# Mutating a nanobody against a Marinobacter peptidase M15A protein

The target was the peptidase M15A C-terminal domain-containing protein from Marinobacter sp.

Target sequence, possibly a single domain: MIDWSDYPNFTEAEMRCKGFAKGLCSCGGQADMKPSFMMTLQRVRNAFGRPMVVNSGFRCPDYDKFLGGAGIHPKGRAADIRVSGENAYHLLGCAYAMDVWGIGLKQHGPWPGRFMHLDTMSGPKRPRIWSYT

Starting nanobody, numbered sequentially rather than by an antibody scheme: QVQLQESGGGLVQAGGSLRLSCAASGTISSIYSTGWYRQAPGKERELVASITDDDKTNYADSVKGRFTISRDNAKNTVYLQMNSLKPEDTAVYYCAVLQPEGDYRGASKAYWGQGTQVTVSS

The predicted pose of the binder on its target:
């Protein structure tokens, strides 16, 4: 069980699977984040020094599949951060410095829809930076 | 607002085929993903198949190799081709889409169809 007081800039609520409230899964709004990922994310937040708006943290397998995900968010090792422009530049630098090995970029289209995916996955596909279409 | 209309359900013998359609109308821009769910009597609703705006597909293990999801963007319609149907596929089938709320990707809303009955007799 995560002690969320160890991660003062993040809440369990914002990390909950967002498919449940939409009827797209039956997980009850799980927030099964790995403590190691949350520690890394908090270190990124400390270095970044600005609010980090979490679009998506934990996803249960059904919701992740519905979104076409690669099974990363269900492992509790990823978060999508709403960010654009100059803040995205700085967040990227902080994530790199904290050994965030998975970085996905959505930095085109309307400003409110821009985000950055951060994950602490390992294996043959990491480290990696990629772009969403 | 998005409206979804399912069609193509019905009664079919085991081993037969059906093709379900989910036609979207209304404010249809920027649908991220569309999926088919099913709910049999006394069971929880389950994801059967889904397709994203960049054509990534997923299937429940119970339907892999038998069901195929596809999209026709010109018609704003998603199809579920169901082959080699079994009595355990009997359920109400629903389509759902996920779309940004207004112009902002950070907020998204799911829209659900009314459902179409599929009955597979032995």

All structures and binding effects here were computed, not measured, and may be mistaken.

1. The first candidate made S50F/R105F in the starting nanobody. S50 lay against target F66 and hydrogen-bonded to the target's K65 backbone, while R105 sat near the like-charged target K106. The candidate badly underperformed its parent (the best design so far) in silico, and no reliable binding pose emerged. Removing a charge repulsion should be harmless, so crowding at position 50 seemed the likelier cause.

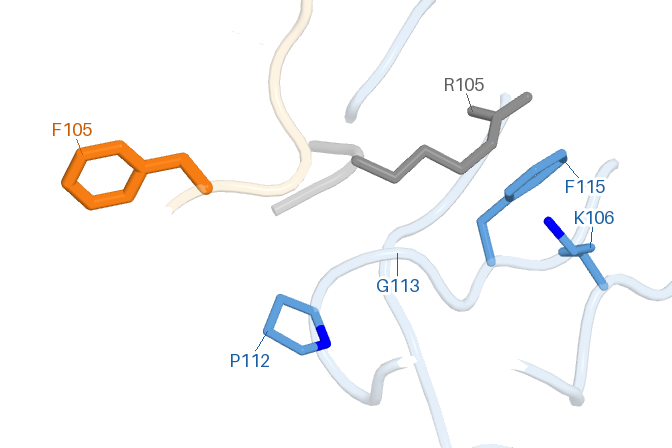
R105F laid onto the parent's pose near target K106, P112, G113 and F115, with the old side chain gray, the new one orange and the target blue. Dashes in these pictures mark polar contacts in a single prediction; a bond that most other predictions lack is treated as absent in the text.

2. D103G/S108E changed the binder's CDR3 loop, where D103 grazed target P110 and S108 grazed target K22. The pair was predicted to stabilize the complex, and this candidate became the parent. Both new residues made only faint contact, but binder R105 gained backbone hydrogen bonds to target R82 and P112. Glycine's flexibility may have let the loop settle closer, though neither mutation was tested alone.

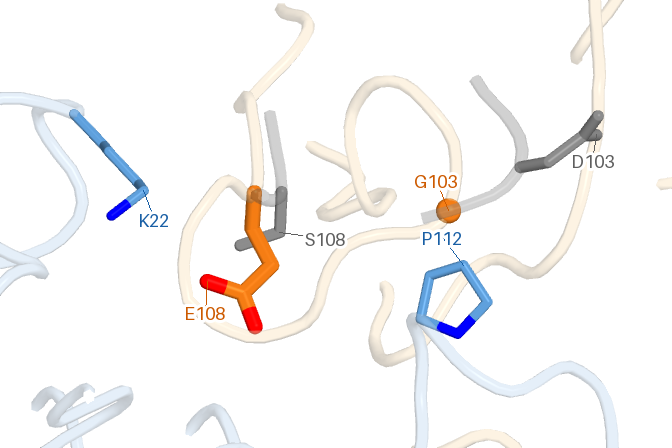
D103G/S108E with target K22 and P112.

3. T34Y/T52F replaced two binder threonines with aromatics. T34 had brushed target F66, and T52 had rested on target L67. A large destabilization was predicted, with no dependable pose. The rings may have been too bulky for this closely fitted region.

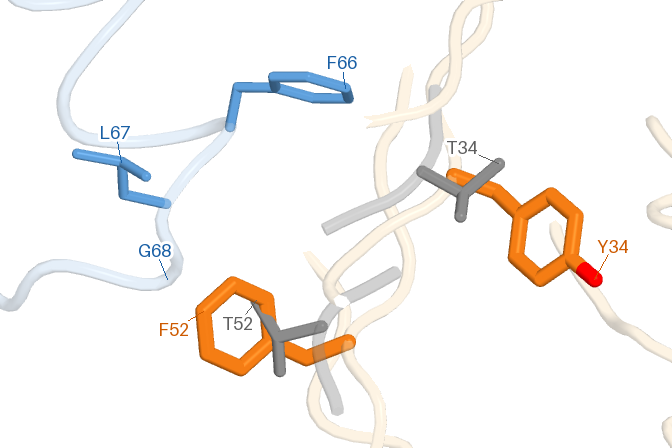
T34Y/T52F beside target F66, L67 and G68.

4. S33G/T52D altered binder S33, which touched target F66 and hydrogen-bonded to its backbone, and T52, the neighbor of target L67. In silico, this candidate underperformed by a wide margin. Both contacts faded and binder R105 lost its backbone hydrogen bonds, although binder E108 gained a salt bridge to target K22. Glycine has no hydroxyl to offer and aspartate is a poor partner for leucine, which probably outweighed that gain.

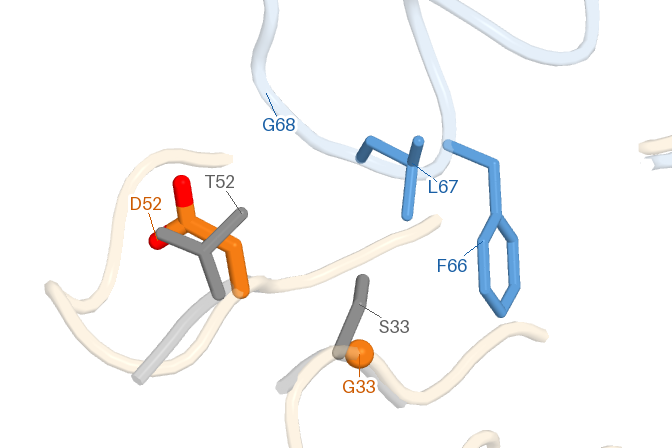
S33G/T52D beside target F66, L67 and G68.

5. Y32H/G102D changed two binder residues that had no consistent contact with the target. The candidate outperformed the parent in silico and replaced it. H32 now leaned on target L67, while D102 skimmed target P112. Binder L47 reached target K65, and the binder's G106 backbone hydrogen-bonded to target N55. These gains apparently made up for binder R105 losing its backbone bonds and its contact with target G113.

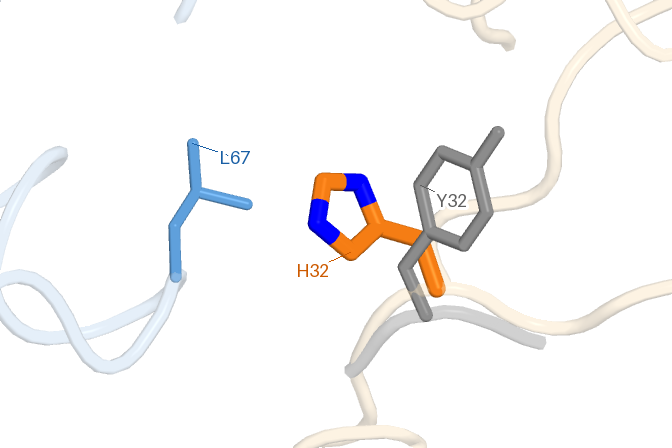
Y32H next to target L67.

6. Next came L98I/R105P. Binder L98 had packed against target K22 and F66, and R105 was still near target K106. The mutations were predicted to destabilize the complex. I98 added target Y63 and L67 to its contacts and P105 met target G113, but binder R45 and S50 lost their hydrogen bonds to the target backbone. A rigid proline may have shifted the binder enough to break them.

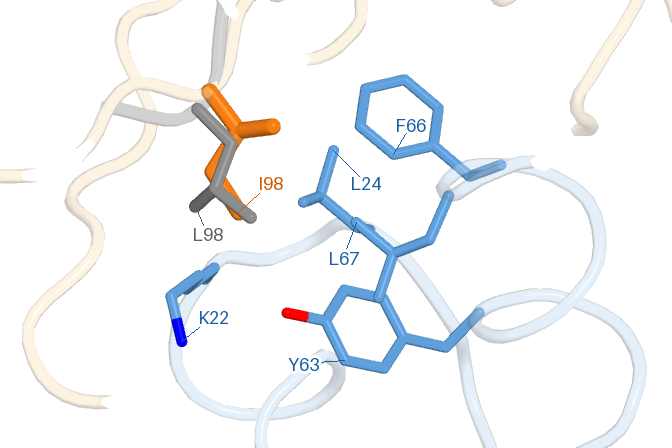
L98I among target K22, L24, Y63, F66 and L67.

7. S50Y/G103K enlarged two small binder residues. S50 was bonded to the target's K65 backbone beside F66, and G103 shared a backbone hydrogen bond with target G113. The candidate underperformed severely in silico and had no trustworthy pose. Tyrosine probably overfilled position 50, and lysine may have disfavored the loop shape that glycine allowed.

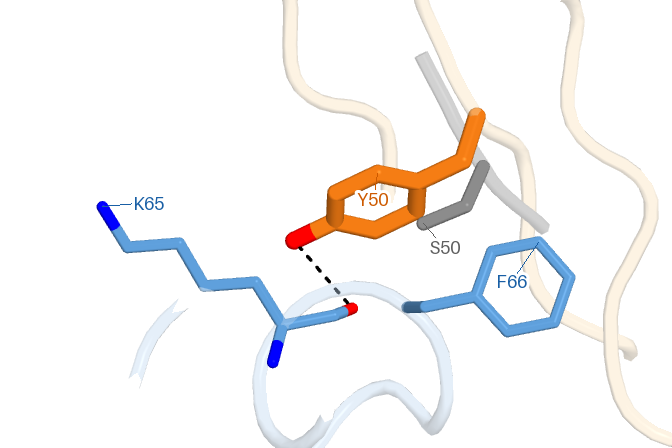
S50Y with target K65 and F66.

8. L98I/Y104N revisited binder L98, which lay against target K22 and F66, along with Y104, which lay against target R82 and P112. Predicted stability was essentially unchanged, so the parent stayed. I98 again added target Y63 and L67, N104 made only light contacts, and binder T52 left target L67. Gains and losses may have cancelled, and the result pointed toward proline as the problem in candidate 6.

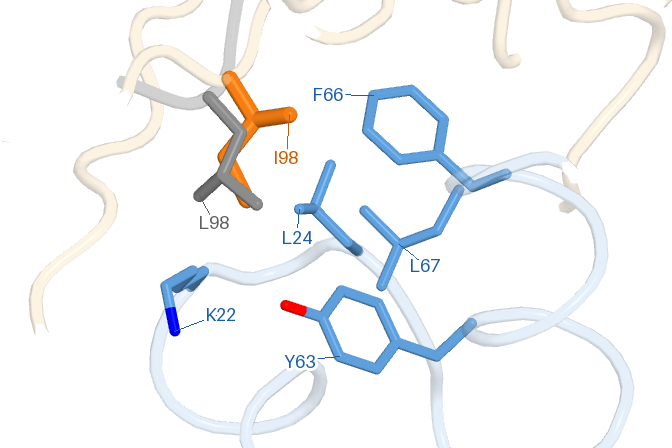
L98I surrounded by target K22, L24, Y63, F66 and L67.

9. In G35P/E108T, both original binder residues made only glancing contact, G35 with target F66 and E108 with target K22 and Y63. The prediction was a strongly destabilized complex without a clear pose. Such faint contacts did not explain this, but proline may have distorted the backbone between binder S33 and Y37, both of which touched target F66.

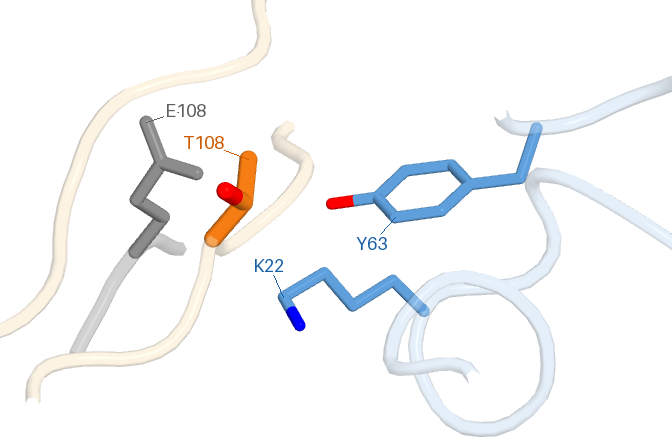
E108T laid onto the parent's pose near target K22 and Y63.

10. N58D/Y104E introduced two acids. Binder N58 had touched target K65 and hydrogen-bonded to its backbone, while Y104 had rested on target R82 and P112. This candidate greatly underperformed in silico. E104 formed a salt bridge with target R82, but binder positions 58 and 50 both lost their bonds to the target's K65 backbone. Aspartate lacks asparagine's hydrogen-bond donor, which plausibly loosened this patch.

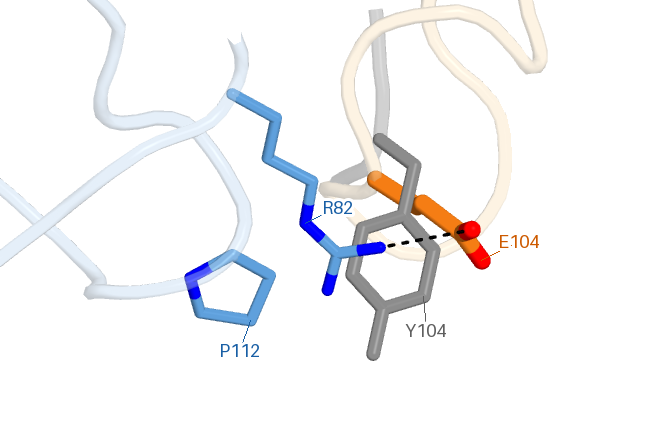
Y104E with target R82 and P112.

11. T34I/S50I put isoleucine at binder T34, which grazed target F66, and at S50, the hydrogen-bond partner of target K65. The pair was predicted to destabilize the complex sharply, and the binder could not be placed with confidence. At position 50, a branched side chain without a hydroxyl probably cost both the fit and the bond.

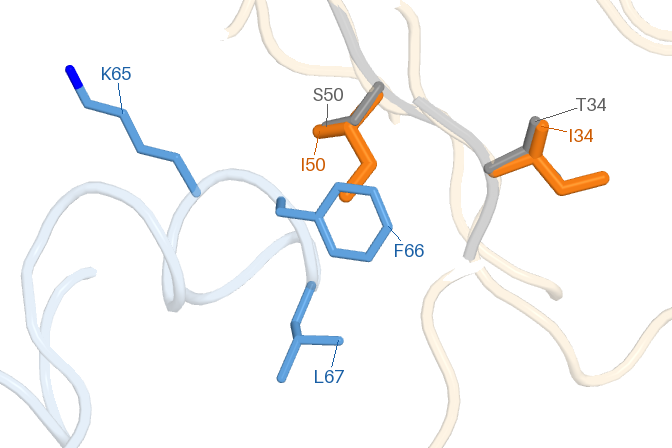
T34I/S50I laid onto the parent's pose by target K65, F66 and L67.

12. D102N/Y104N returned to CDR3, where binder D102 skimmed target P112 and Y104 lay on target R82 and P112. Outperforming the parent in silico, this candidate was carried forward. N102 still skimmed target P112, and N104 packed against target R82, so the contacts offered no clear reason. Given candidate 8, either removing the charge at 102 helped here or L98I had masked a benefit of Y104N there; the two asparagines might also have acted together.

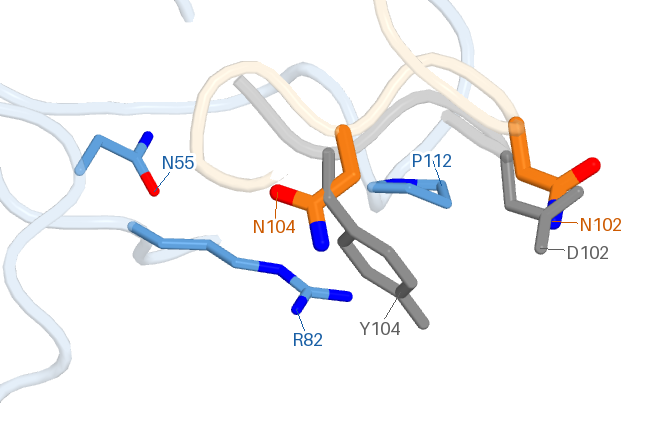
D102N/Y104N with target N55, R82 and P112.

13. N104D/E108G changed binder N104, which contacted target R82, and E108, which brushed target K22 and Y63. The candidate underperformed in silico. Despite its opposite charge, D104 did not pair with target R82. Binder G106 also lost its bond to target N55, and binder T52 slipped off target L67. The new charge or the added flexibility may have rearranged the loop.

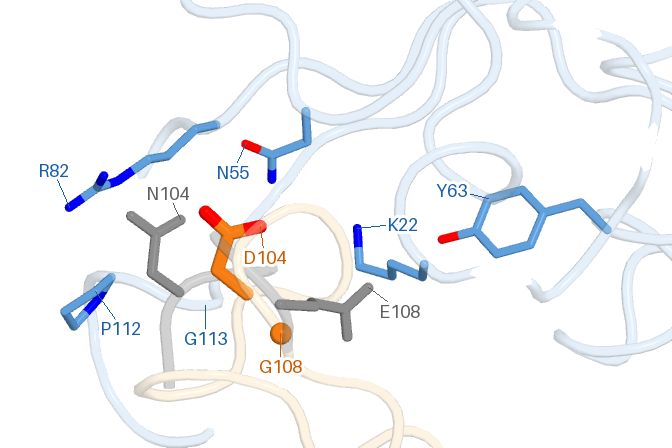
N104D/E108G with target K22, N55, Y63, R82, P112 and G113.

14. S50D/E108S replaced the binder serine beside target K65 and F66, and the glutamate lightly touching target K22 and Y63. Heavy destabilization was predicted, and no convincing pose was found. Aspartate at 50 would likely press a negative charge against a backbone carbonyl and an aromatic ring, neither of which welcomes it.

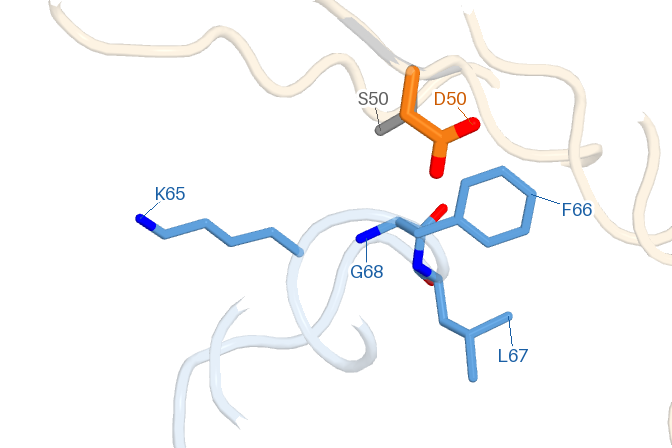
S50D laid onto the parent's pose by target K65, F66, L67 and G68.

15. S50D/A110V combined the same mutation beside target K65 and F66 with one at binder A110, which sat against target K22. It underperformed drastically in silico, again without a settled pose. The shared S50D was the natural suspect, leaving valine's effect unknown.

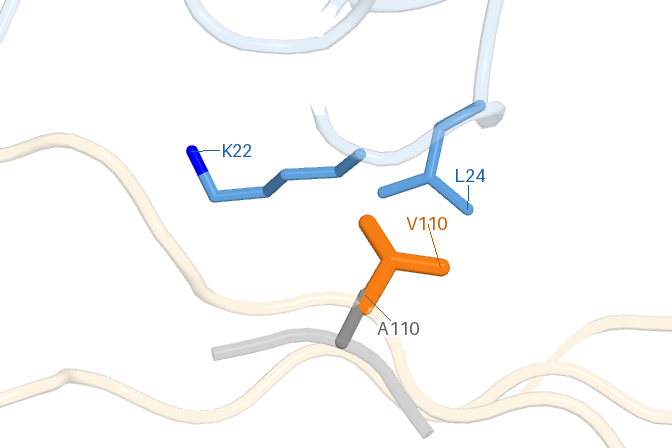
A110V laid onto the parent's pose near target K22 and L24.

16. A96L/A110R enlarged two binder alanines. A96 had just reached target L24 and F66, and A110 had contacted target K22. The complex was predicted to be greatly destabilized, with no reliable arrangement. Leucine may have crowded the interface, and arginine would have brought bulk and positive charge next to a lysine.

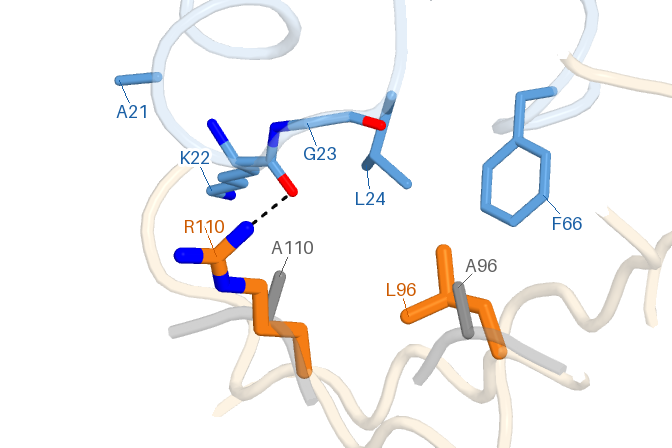
A96L/A110R with target A21, K22, G23, L24 and F66.

17. T34I/N58D changed binder T34, at the edge of target F66, and N58, bonded to the target's K65 backbone. In silico, the candidate underperformed by a long way and gave no credible pose. Losing asparagine's donor would fit candidate 10, but T34I had also appeared in an unfavorable pair, so either could have been responsible.

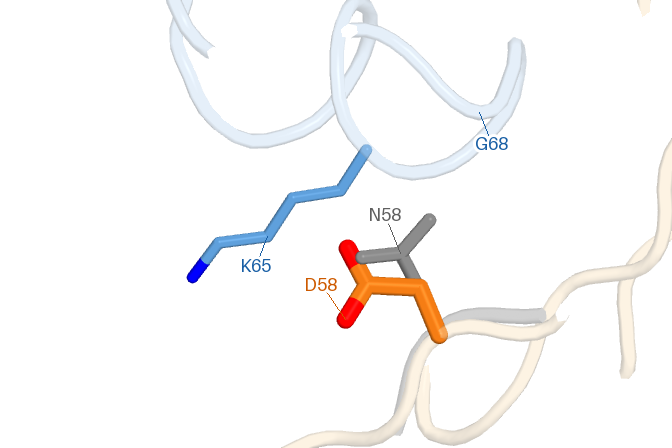
N58D laid onto the parent's pose near target K65 and G68.

The best design was candidate 12, which carried Y32H/G102N/D103G/Y104N/S108E and far outperformed the starting nanobody in silico.

Final sequence: QVQLQESGGGLVQAGGSLRLSCAASGTISSIHSTGWYRQAPGKERELVASITDDDKTNYADSVKGRFTISRDNAKNTVYLQMNSLKPEDTAVYYCAVLQPENGNRGAEKAYWGQGTQVTVSS

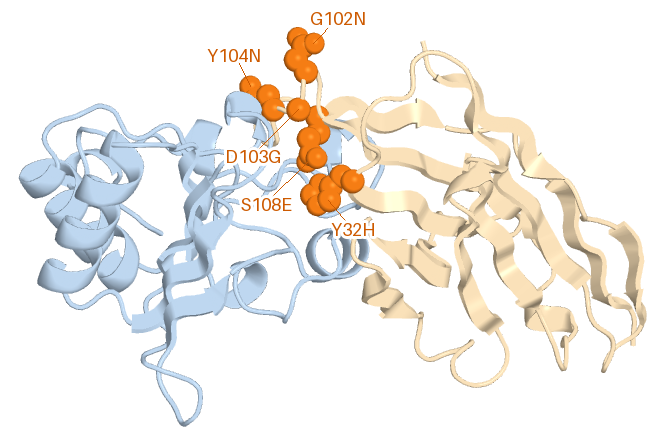
The final complex, with the target pale blue, the binder pale orange and the mutated side chains as orange spheres.

The predictions favored a binder that fitted closely around target K65, F66 and L67 and hydrogen-bonded to the backbone there. That meant small, neutral donors at binder S33, S50 and N58, with packing from H32, L47, T52 and an aliphatic residue at 98. Binder Y37, R45 and W112 held a second stretch of backbone, target K22 to L24, with the small binder A110 alongside. In CDR3, the favored combination was glycine at 103 and 106, making backbone bonds, and asparagine at 102 and 104.

Because mutations came in pairs, blame for any single one remained an inference. Still, the predictions argued against bulk or negative charge at binder positions 50 and 52, aspartate at 58, larger residues at 34, 96 and 110, and proline at 35 or 105. They also favored keeping the hydrogen bonds to the target's backbone over trading them for new salt bridges.